# Side-chain replacements in a minibinder against UPF0102 protein A2052_02450

The site on UPF0102 protein A2052_02450, a bacterial protein, mixes two kinds of chemistry. Leucines and aromatic rings offer nonpolar surface to bury, but charged side chains lie among them, and these are costly to strip of water without a partner. A 67-residue minibinder has to accommodate both. All structures and outcomes here are in silico predictions from a model's assessment of the interface, not measurements.

Target sequence: MDRAAIGKRGEIEAARFLESRGYKVLERNYRSRYGEIDLVARDGHTVVFIEVKTRGSDRFGTPLSSVDAKKQKKILLTSQFYIESNRLFDSDLRFDVVGIQINGGKLAFELVKNAFEATEG

Starting binder: QIDLENLSISERFKLLREIIRYIMENPSSSSGEGSKEAKKPLIDKLRDAFLNPDDFDRFVDEFLRRR

The predicted pose of the binder on its target:
Amino acid sequence: MDRAAIGKRGEIEAARFLESRGYKVLERNYRSRYGEIDLVARDGHTVVFIEVKTRGSDRFGTPLSSVDAKKQKKILLTSQFYIESNRLFDSDLRFDVVGIQINGGKLAFELVKNAFEATEG
Amino acid sequence: QIDLENLSISERFKLLREIIRYIMENPSSSSGEGSKEAKKPLIDKLRDAFLNPDDFDRFVDEFLRRR
């Protein structure tokens, strides 16, 4: 699989990976007037909002859990818009990151659960 | 426990969620109409304020006083 195909299909590959880990994918590329979320899924009873990142040789220079504050606010607002529109107020929320790394033509996946601390008390 | 002058993004988001939930579950807080459309302007203002910590903190303070 070449890099261009992975770039266009990163969300598809991430969704398959998450499903193999027991997630149930609910939405892809969910948008609001504030921004977008790559994937929305359930992990058991928890509603999970997922950012998909493709990582190259800079794996050690950019942690998967690192999302700048401006982007965090946009993701948080978009997630709240999803919760309100679908009446999921009682659901636990979580924000995960899926990294996709290409190693010699093979895809490697890394899942960072709870990558944003926005929902922990 | 919460320092309103130094709230983290996660603490502000927790407040945002709690206030939106309160508005959605409490019809009297929306002038007694109880419709989703009557609540939307207030919720929209709160979400827009979330983008600016100073605006958000003022909004929350005013909202809590008005209960």

Two binder helices form the starting interface. On helix 1, Ile9 and Phe13 meet target Leu76, Ser10 hydrogen-bonds to the backbone of target Glu117, and Arg21 pairs with target Asp90. On helix 2, Arg47 and Asp48 form salt bridges with target Glu84 and Arg33 respectively, while Phe50 and Leu51 cover target Leu77. Each mutant is made from the best design so far and compared with it.

## F13R + D48L + L51I

Computed binding goes down sharply with F13R + D48L + L51I. The model cannot place this mutant reliably, so only the old contacts are known. Phe13 lies against target Leu76, Phe95 and Ala118, an unpromising setting for a charge. Asp48 bonds to target Arg33 and Tyr34 through a carboxylate that leucine lacks. Leu51 rests on target Tyr34 and Leu77, where isoleucine would present a different shape. Any of these could contribute, and the starting design stays.

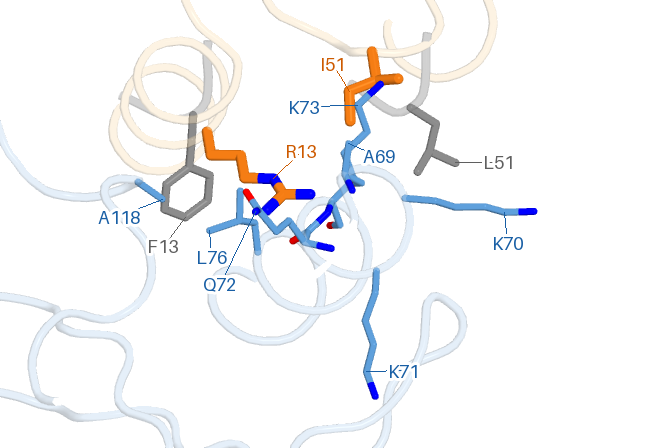
F13R and L51I, laid onto the earlier design's pose near target Lys73, Leu76 and Ala118, with old side chains gray, new ones orange and target residues blue. The close-ups each come from a single predicted structure, whose polar contacts are dashed; a bond that most other predictions lack is treated as absent in the text.

## M24L

M24L outperforms the starting design in silico. Both methionine and leucine at this helix 1 position contact target Phe89, so the partner is unchanged. Leucine has fewer rotatable bonds and may cover the ring at a smaller cost in flexibility. Leu24 is carried forward.

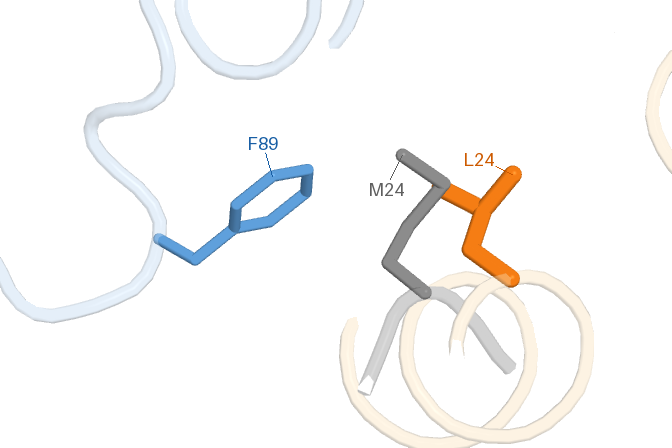
M24L beside target Phe89.

## R17A + R47K + L51D

R17A + R47K + L51D is predicted to be strongly deleterious. No dependable bound structure emerges. Alanine removes the chain with which Arg17 reaches target Leu93. Lysine keeps the charge of Arg47, which pairs with target Glu84, but lacks its broad, flat end. Aspartate puts a charge where Leu51 covers target Tyr34 and Leu77. That last change looks the harshest chemically, though it is not isolated. The mutant is dropped.

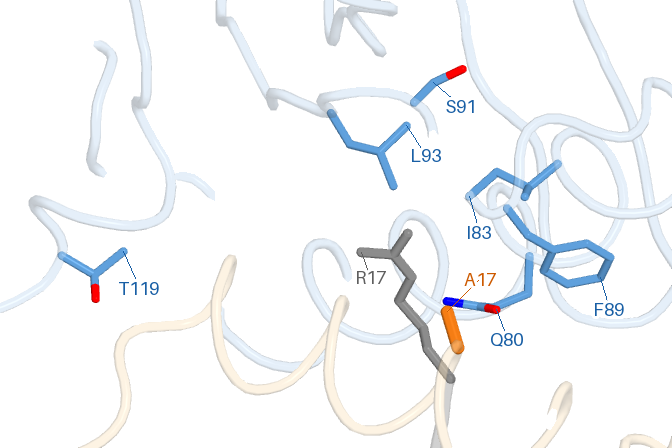
R17A among target Gln80, Ile83, Phe89 and Leu93.

## S10E

The predicted effect of S10E is negative. In the best design so far, Ser10 touches target Ala118 and hydrogen-bonds to its backbone. Glu10 finds no lasting partner, and the binder shifts. Its Leu16 gains target Gln80, and its Ile20 and Leu24 gain target Phe81, but Ile9 loses target Lys73 and Leu76, and Arg17 loses target Leu93. A carboxylate may be unwelcome so near target Glu117. Serine stays.

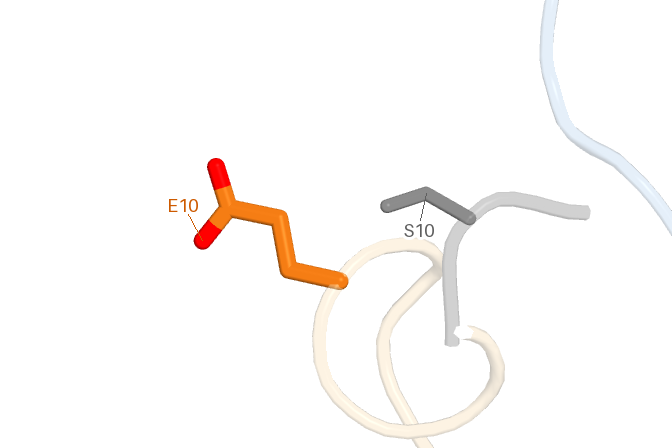
S10E, with the old binder laid onto the new pose and no target residue close enough to be drawn.

## D44N + F50Y + L51F

D44N + F50Y + L51F underperforms by a wide margin in silico. Its position on the target is uncertain. Asp44 only grazes target Arg33 and Tyr34, and asparagine removes its charge. The other replacements enlarge the two residues covering target Leu77, adding a hydroxyl to Phe50 and a ring in place of Leu51. Crowding is a plausible cause, and none of the three is kept.

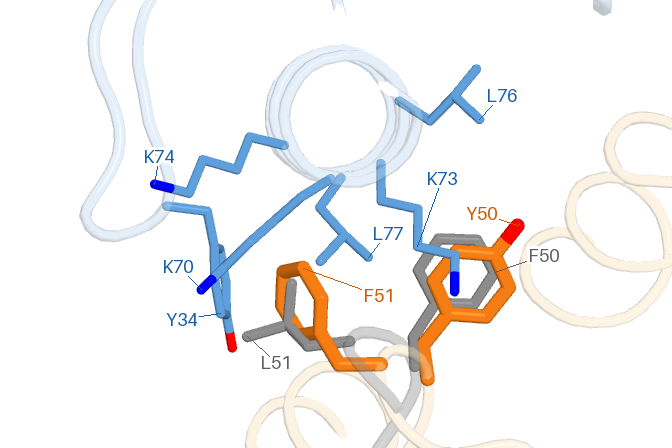
L51F and F50Y near target Tyr34, Lys73, Leu76 and Leu77.

## L16I + R47I

L16I + R47I is predicted to diminish binding greatly. The model settles on no trustworthy complex. Leu16 has only a marginal contact with target Leu77, whereas Arg47 lies along target Tyr34, Leu77 and Phe81 and pairs with Glu84. Isoleucine offers neither that reach nor that charge, making R47I the likelier cause, although L16I cannot be excluded. Both are discarded.

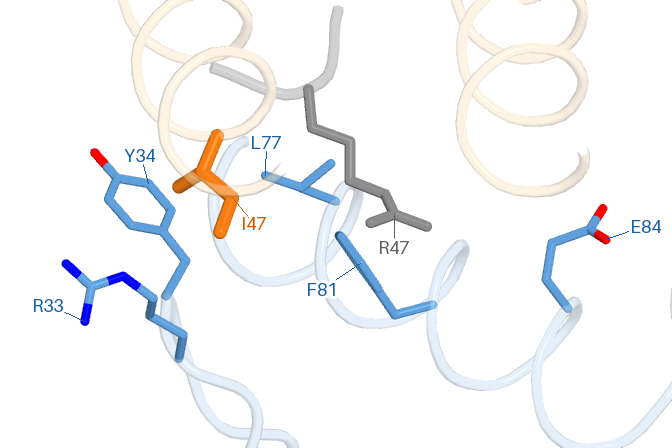
R47I among target Arg33, Tyr34, Leu77, Phe81 and Glu84.

## F50T

With F50T alone, computed binding falls steeply. The ring of Phe50 spans target Lys73, Leu76 and Leu77, and the threonine mutant has no reliable placement. Threonine is small, partly polar and less suited to a helix, so it probably leaves this surface uncovered. Here the loss traces to a single position, and Phe50 stays.

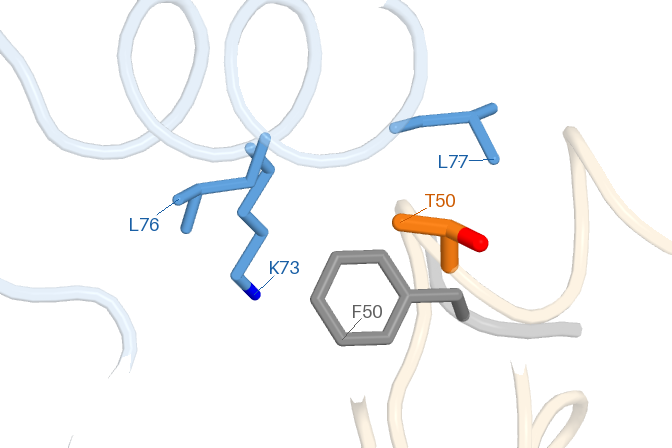
F50T opposite target Lys73, Leu76 and Leu77.

## S10M

S10M is predicted to boost binding. The serine's hydrogen bond to target Ala118 disappears, but methionine extends to target Leu76, Phe95, Phe116 and Glu117. Binder Arg17 also gains a hydrogen bond to the backbone of target Phe89. A long, uncharged chain appears to exploit a nonpolar patch that serine cannot reach and glutamate does not engage. Met10 joins Leu24 in the best design so far.

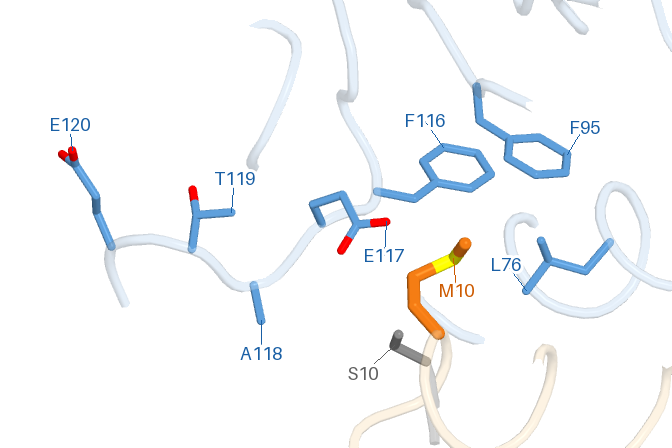
S10M near target Leu76, Phe95, Phe116 and Glu117.

## F13E + F50Y

The predicted effect of F13E + F50Y is strongly negative. No credible binding geometry results. Glutamate brings a charge to where Phe13 meets target Leu76 and Phe95, and tyrosine adds a hydroxyl to the ring over target Leu76 and Leu77. Both make a nonpolar contact more polar. Neither is tested alone, so their shares are unknown, and both phenylalanines remain.

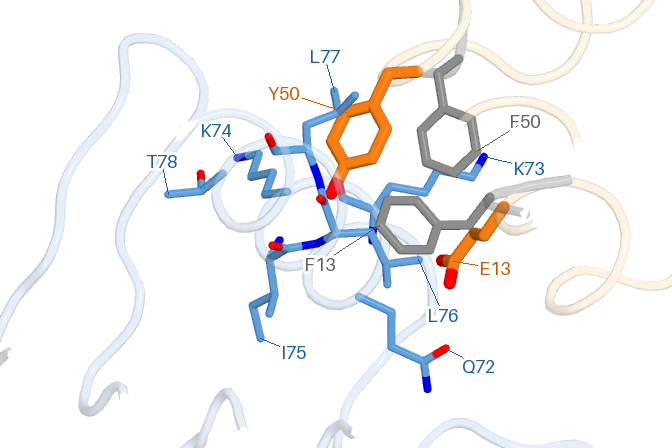
F50Y and F13E, laid onto the earlier design's pose near target Lys73, Leu76 and Leu77.

## M10A + R21K + R47Y

M10A + R21K + R47Y heavily underperforms in silico. Ala10 touches only target Ala118, giving up the methionine's patch. Lys21 keeps the salt bridge to target Asp90 but loses Phe89. Tyr47 still meets target Tyr34 and Leu77 and avoids the arginine's like-charge approach to Arg33, but it trades Phe81 for Gln80 and only hydrogen-bonds to Glu84. Binder Arg17 and Leu51 also lose hydrogen bonds, to target Phe89 and Lys73 respectively. Several losses probably add up, and the mutant is set aside.

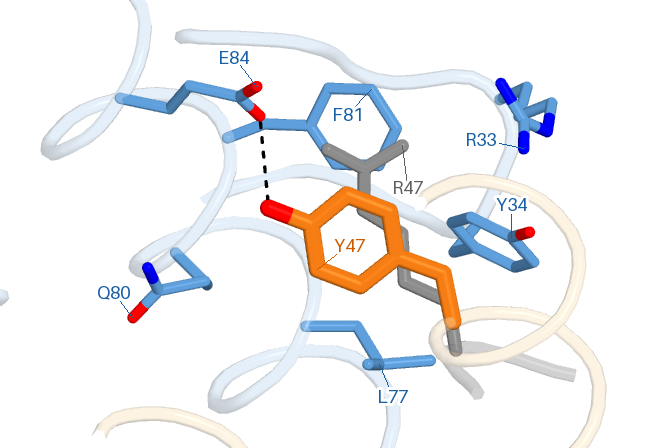
R47Y among target Tyr34, Leu77, Gln80 and Glu84.

## L7M

L7M is predicted to be neutral. Neither side chain at this binder loop position keeps a contact with the target, which fits the lack of effect. Leu7 stays.

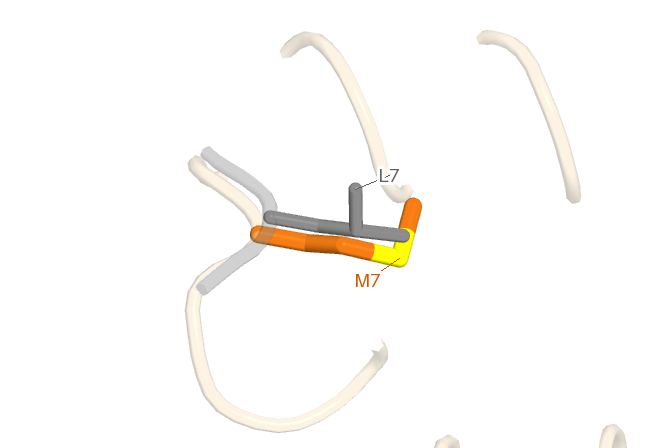
L7M, with no target residue close enough to be drawn.

## R17L + R21K

Computed binding goes up with R17L + R21K. Arg17 touches target Leu93 and hydrogen-bonds to the backbone of Phe89 and Ser91, while Leu17 instead settles against target Gln80 and Ile83. Lys21 preserves the arginine's contacts with target Phe89 and Asp90. Nearby, binder Ile20 gains target Phe89, Leu24 gains target Glu84, and Arg47 hydrogen-bonds to target Gln80. A compact side chain at 17 may let the helices seat more snugly, but the credit belongs to the pair. Both are carried forward.

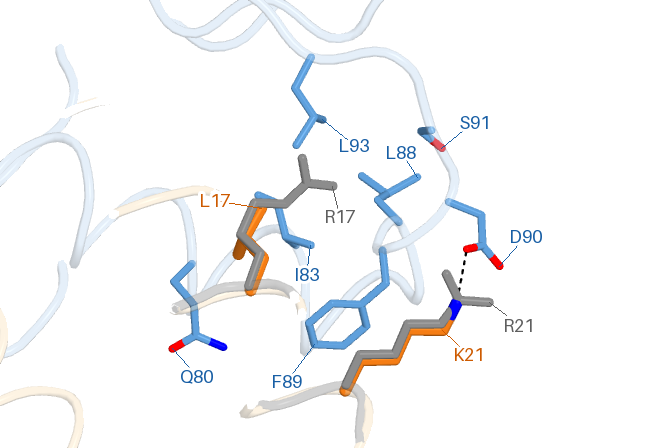
R17L and R21K near target Gln80, Ile83, Phe89 and Asp90.

## S31K + P41A + P53V

S31K + P41A + P53V is predicted to be beneficial. The contacts do not explain why: binder positions 31 and 41 have no steady target partner, and valine at 53 only brushes target Lys73, as proline does. Removing prolines from helices 2 and 3 might steady the binder's own fold, but that is conjecture. All three enter the best design so far.

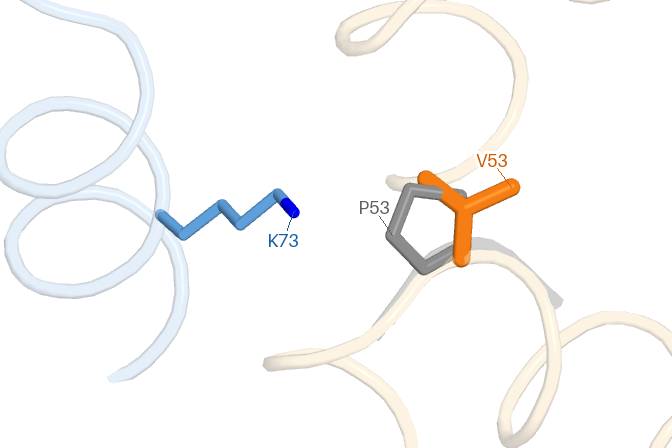
P53V beside target Lys73.

## I9N + M10H + D48V

I9N + M10H + D48V is predicted to weaken binding severely. Of the isoleucine's target partners, Gln72, Lys73 and Leu76, Asn9 retains only Lys73. His10 keeps target Phe95 and hydrogen-bonds to Glu117, but loses Leu76 and Phe116. Val48 forfeits the salt bridge to target Arg33 and the hydrogen bonds to Tyr34, and binder Leu51 loses its backbone hydrogen bond with target Lys73. The new polar contact apparently cannot offset losses on both helices, and nothing is kept.

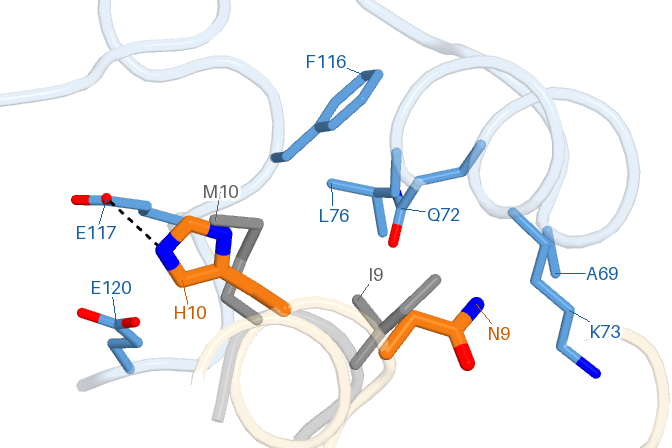
M10H and I9N near target Lys73, Leu76, Phe116 and Glu117.

## M10A + L17R + K21R

Computed binding drops far with M10A + L17R + K21R. Ala10 again leaves the nonpolar patch, touching only target Ala118 and Thr119. Arg17 meets target Gln80 and Leu93 but gives up the leucine's contacts with Ile83 and Phe89, while Arg21 keeps the lysine's partners. Binder Arg47 loses its hydrogen bond to target Gln80, among other rearrangements. The mutant removes the methionine and reverses the pair at 17 and 21, so it plausibly undoes both gains. It is not adopted.

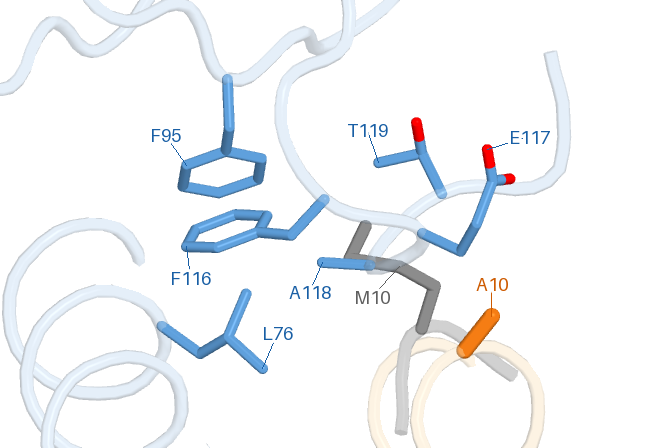
M10A near target Leu76, Phe95, Phe116 and Ala118.

## L17Y + K21E + V53I

L17Y + K21E + V53I is predicted to be highly deleterious. Tyr17 keeps target Ile83, reaches Leu93 and hydrogen-bonds to the backbone of Phe89, but leaves Gln80. Glu21 still touches target Phe89 yet loses the salt bridge to Asp90. Ile53 makes fuller contact with target Lys73, while binder Ile9 slips from target Gln72 and Leu76 toward Ala69. Charge reversal beside Asp90 and extra bulk at 17 are both reasonable suspects. The best design so far stands.

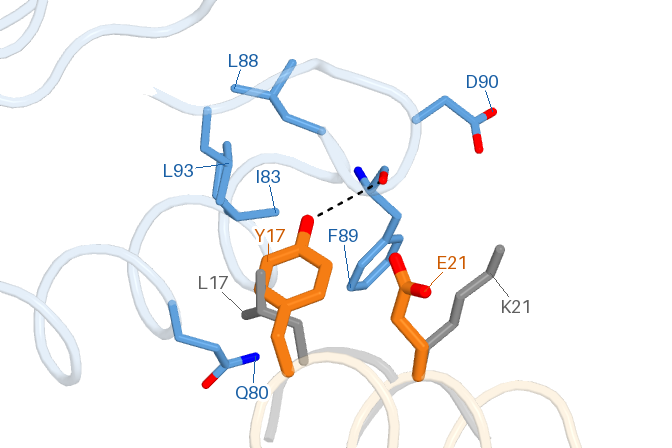
L17Y and K21E near target Ile83, Phe89, Asp90 and Leu93.

## The resulting design

The overall best carries S10M + R17L + R21K + M24L + S31K + P41A + P53V. It far outperforms the starting design in silico, and its interface is modelled with confidence.

Final binder: QIDLENLSIMERFKLLLEIIKYILENPSSSKGEGSKEAKKALIDKLRDAFLNVDDFDRFVDEFLRRR

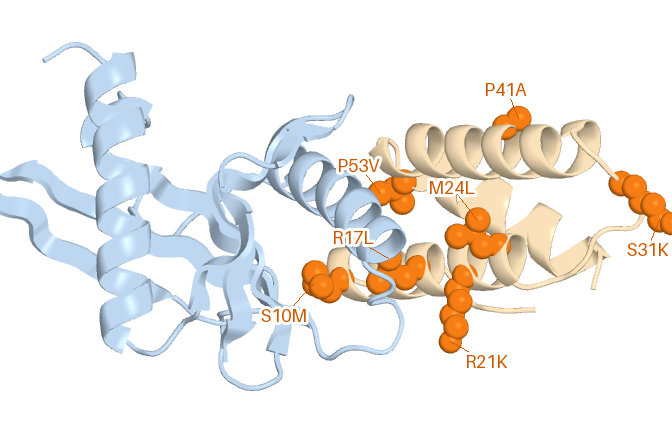
The whole final complex, with the target pale blue, the binder pale orange and the side chains that differ from the start as orange spheres.

## What the predictions favor

The predictions favor nonpolar cover around target Leu76, Leu77 and Phe95, supplied by binder Ile9, Met10, Phe13, Phe50 and Leu51. Single replacements give the clearest evidence: position 10 prefers a long, uncharged chain to serine or glutamate, and position 50 strongly prefers phenylalanine to threonine. Around target Phe89, they favor leucine at binder position 24, and leucine at 17 together with lysine at 21.

The favored charges on the binder have partners: a positive residue at 21 for target Asp90, Arg47 for target Glu84, and Asp48, with support from Asp44, for target Arg33. The combination of Lys31, Ala41 and Val53 is also favored, for reasons the interface does not reveal.

The changes to avoid are shrinking the nonpolar side chains, putting charged or polar groups in their place, and removing or reversing the paired charges. Most of these warnings come from combined replacements, so they support the overall pattern more firmly than a rule for any one position.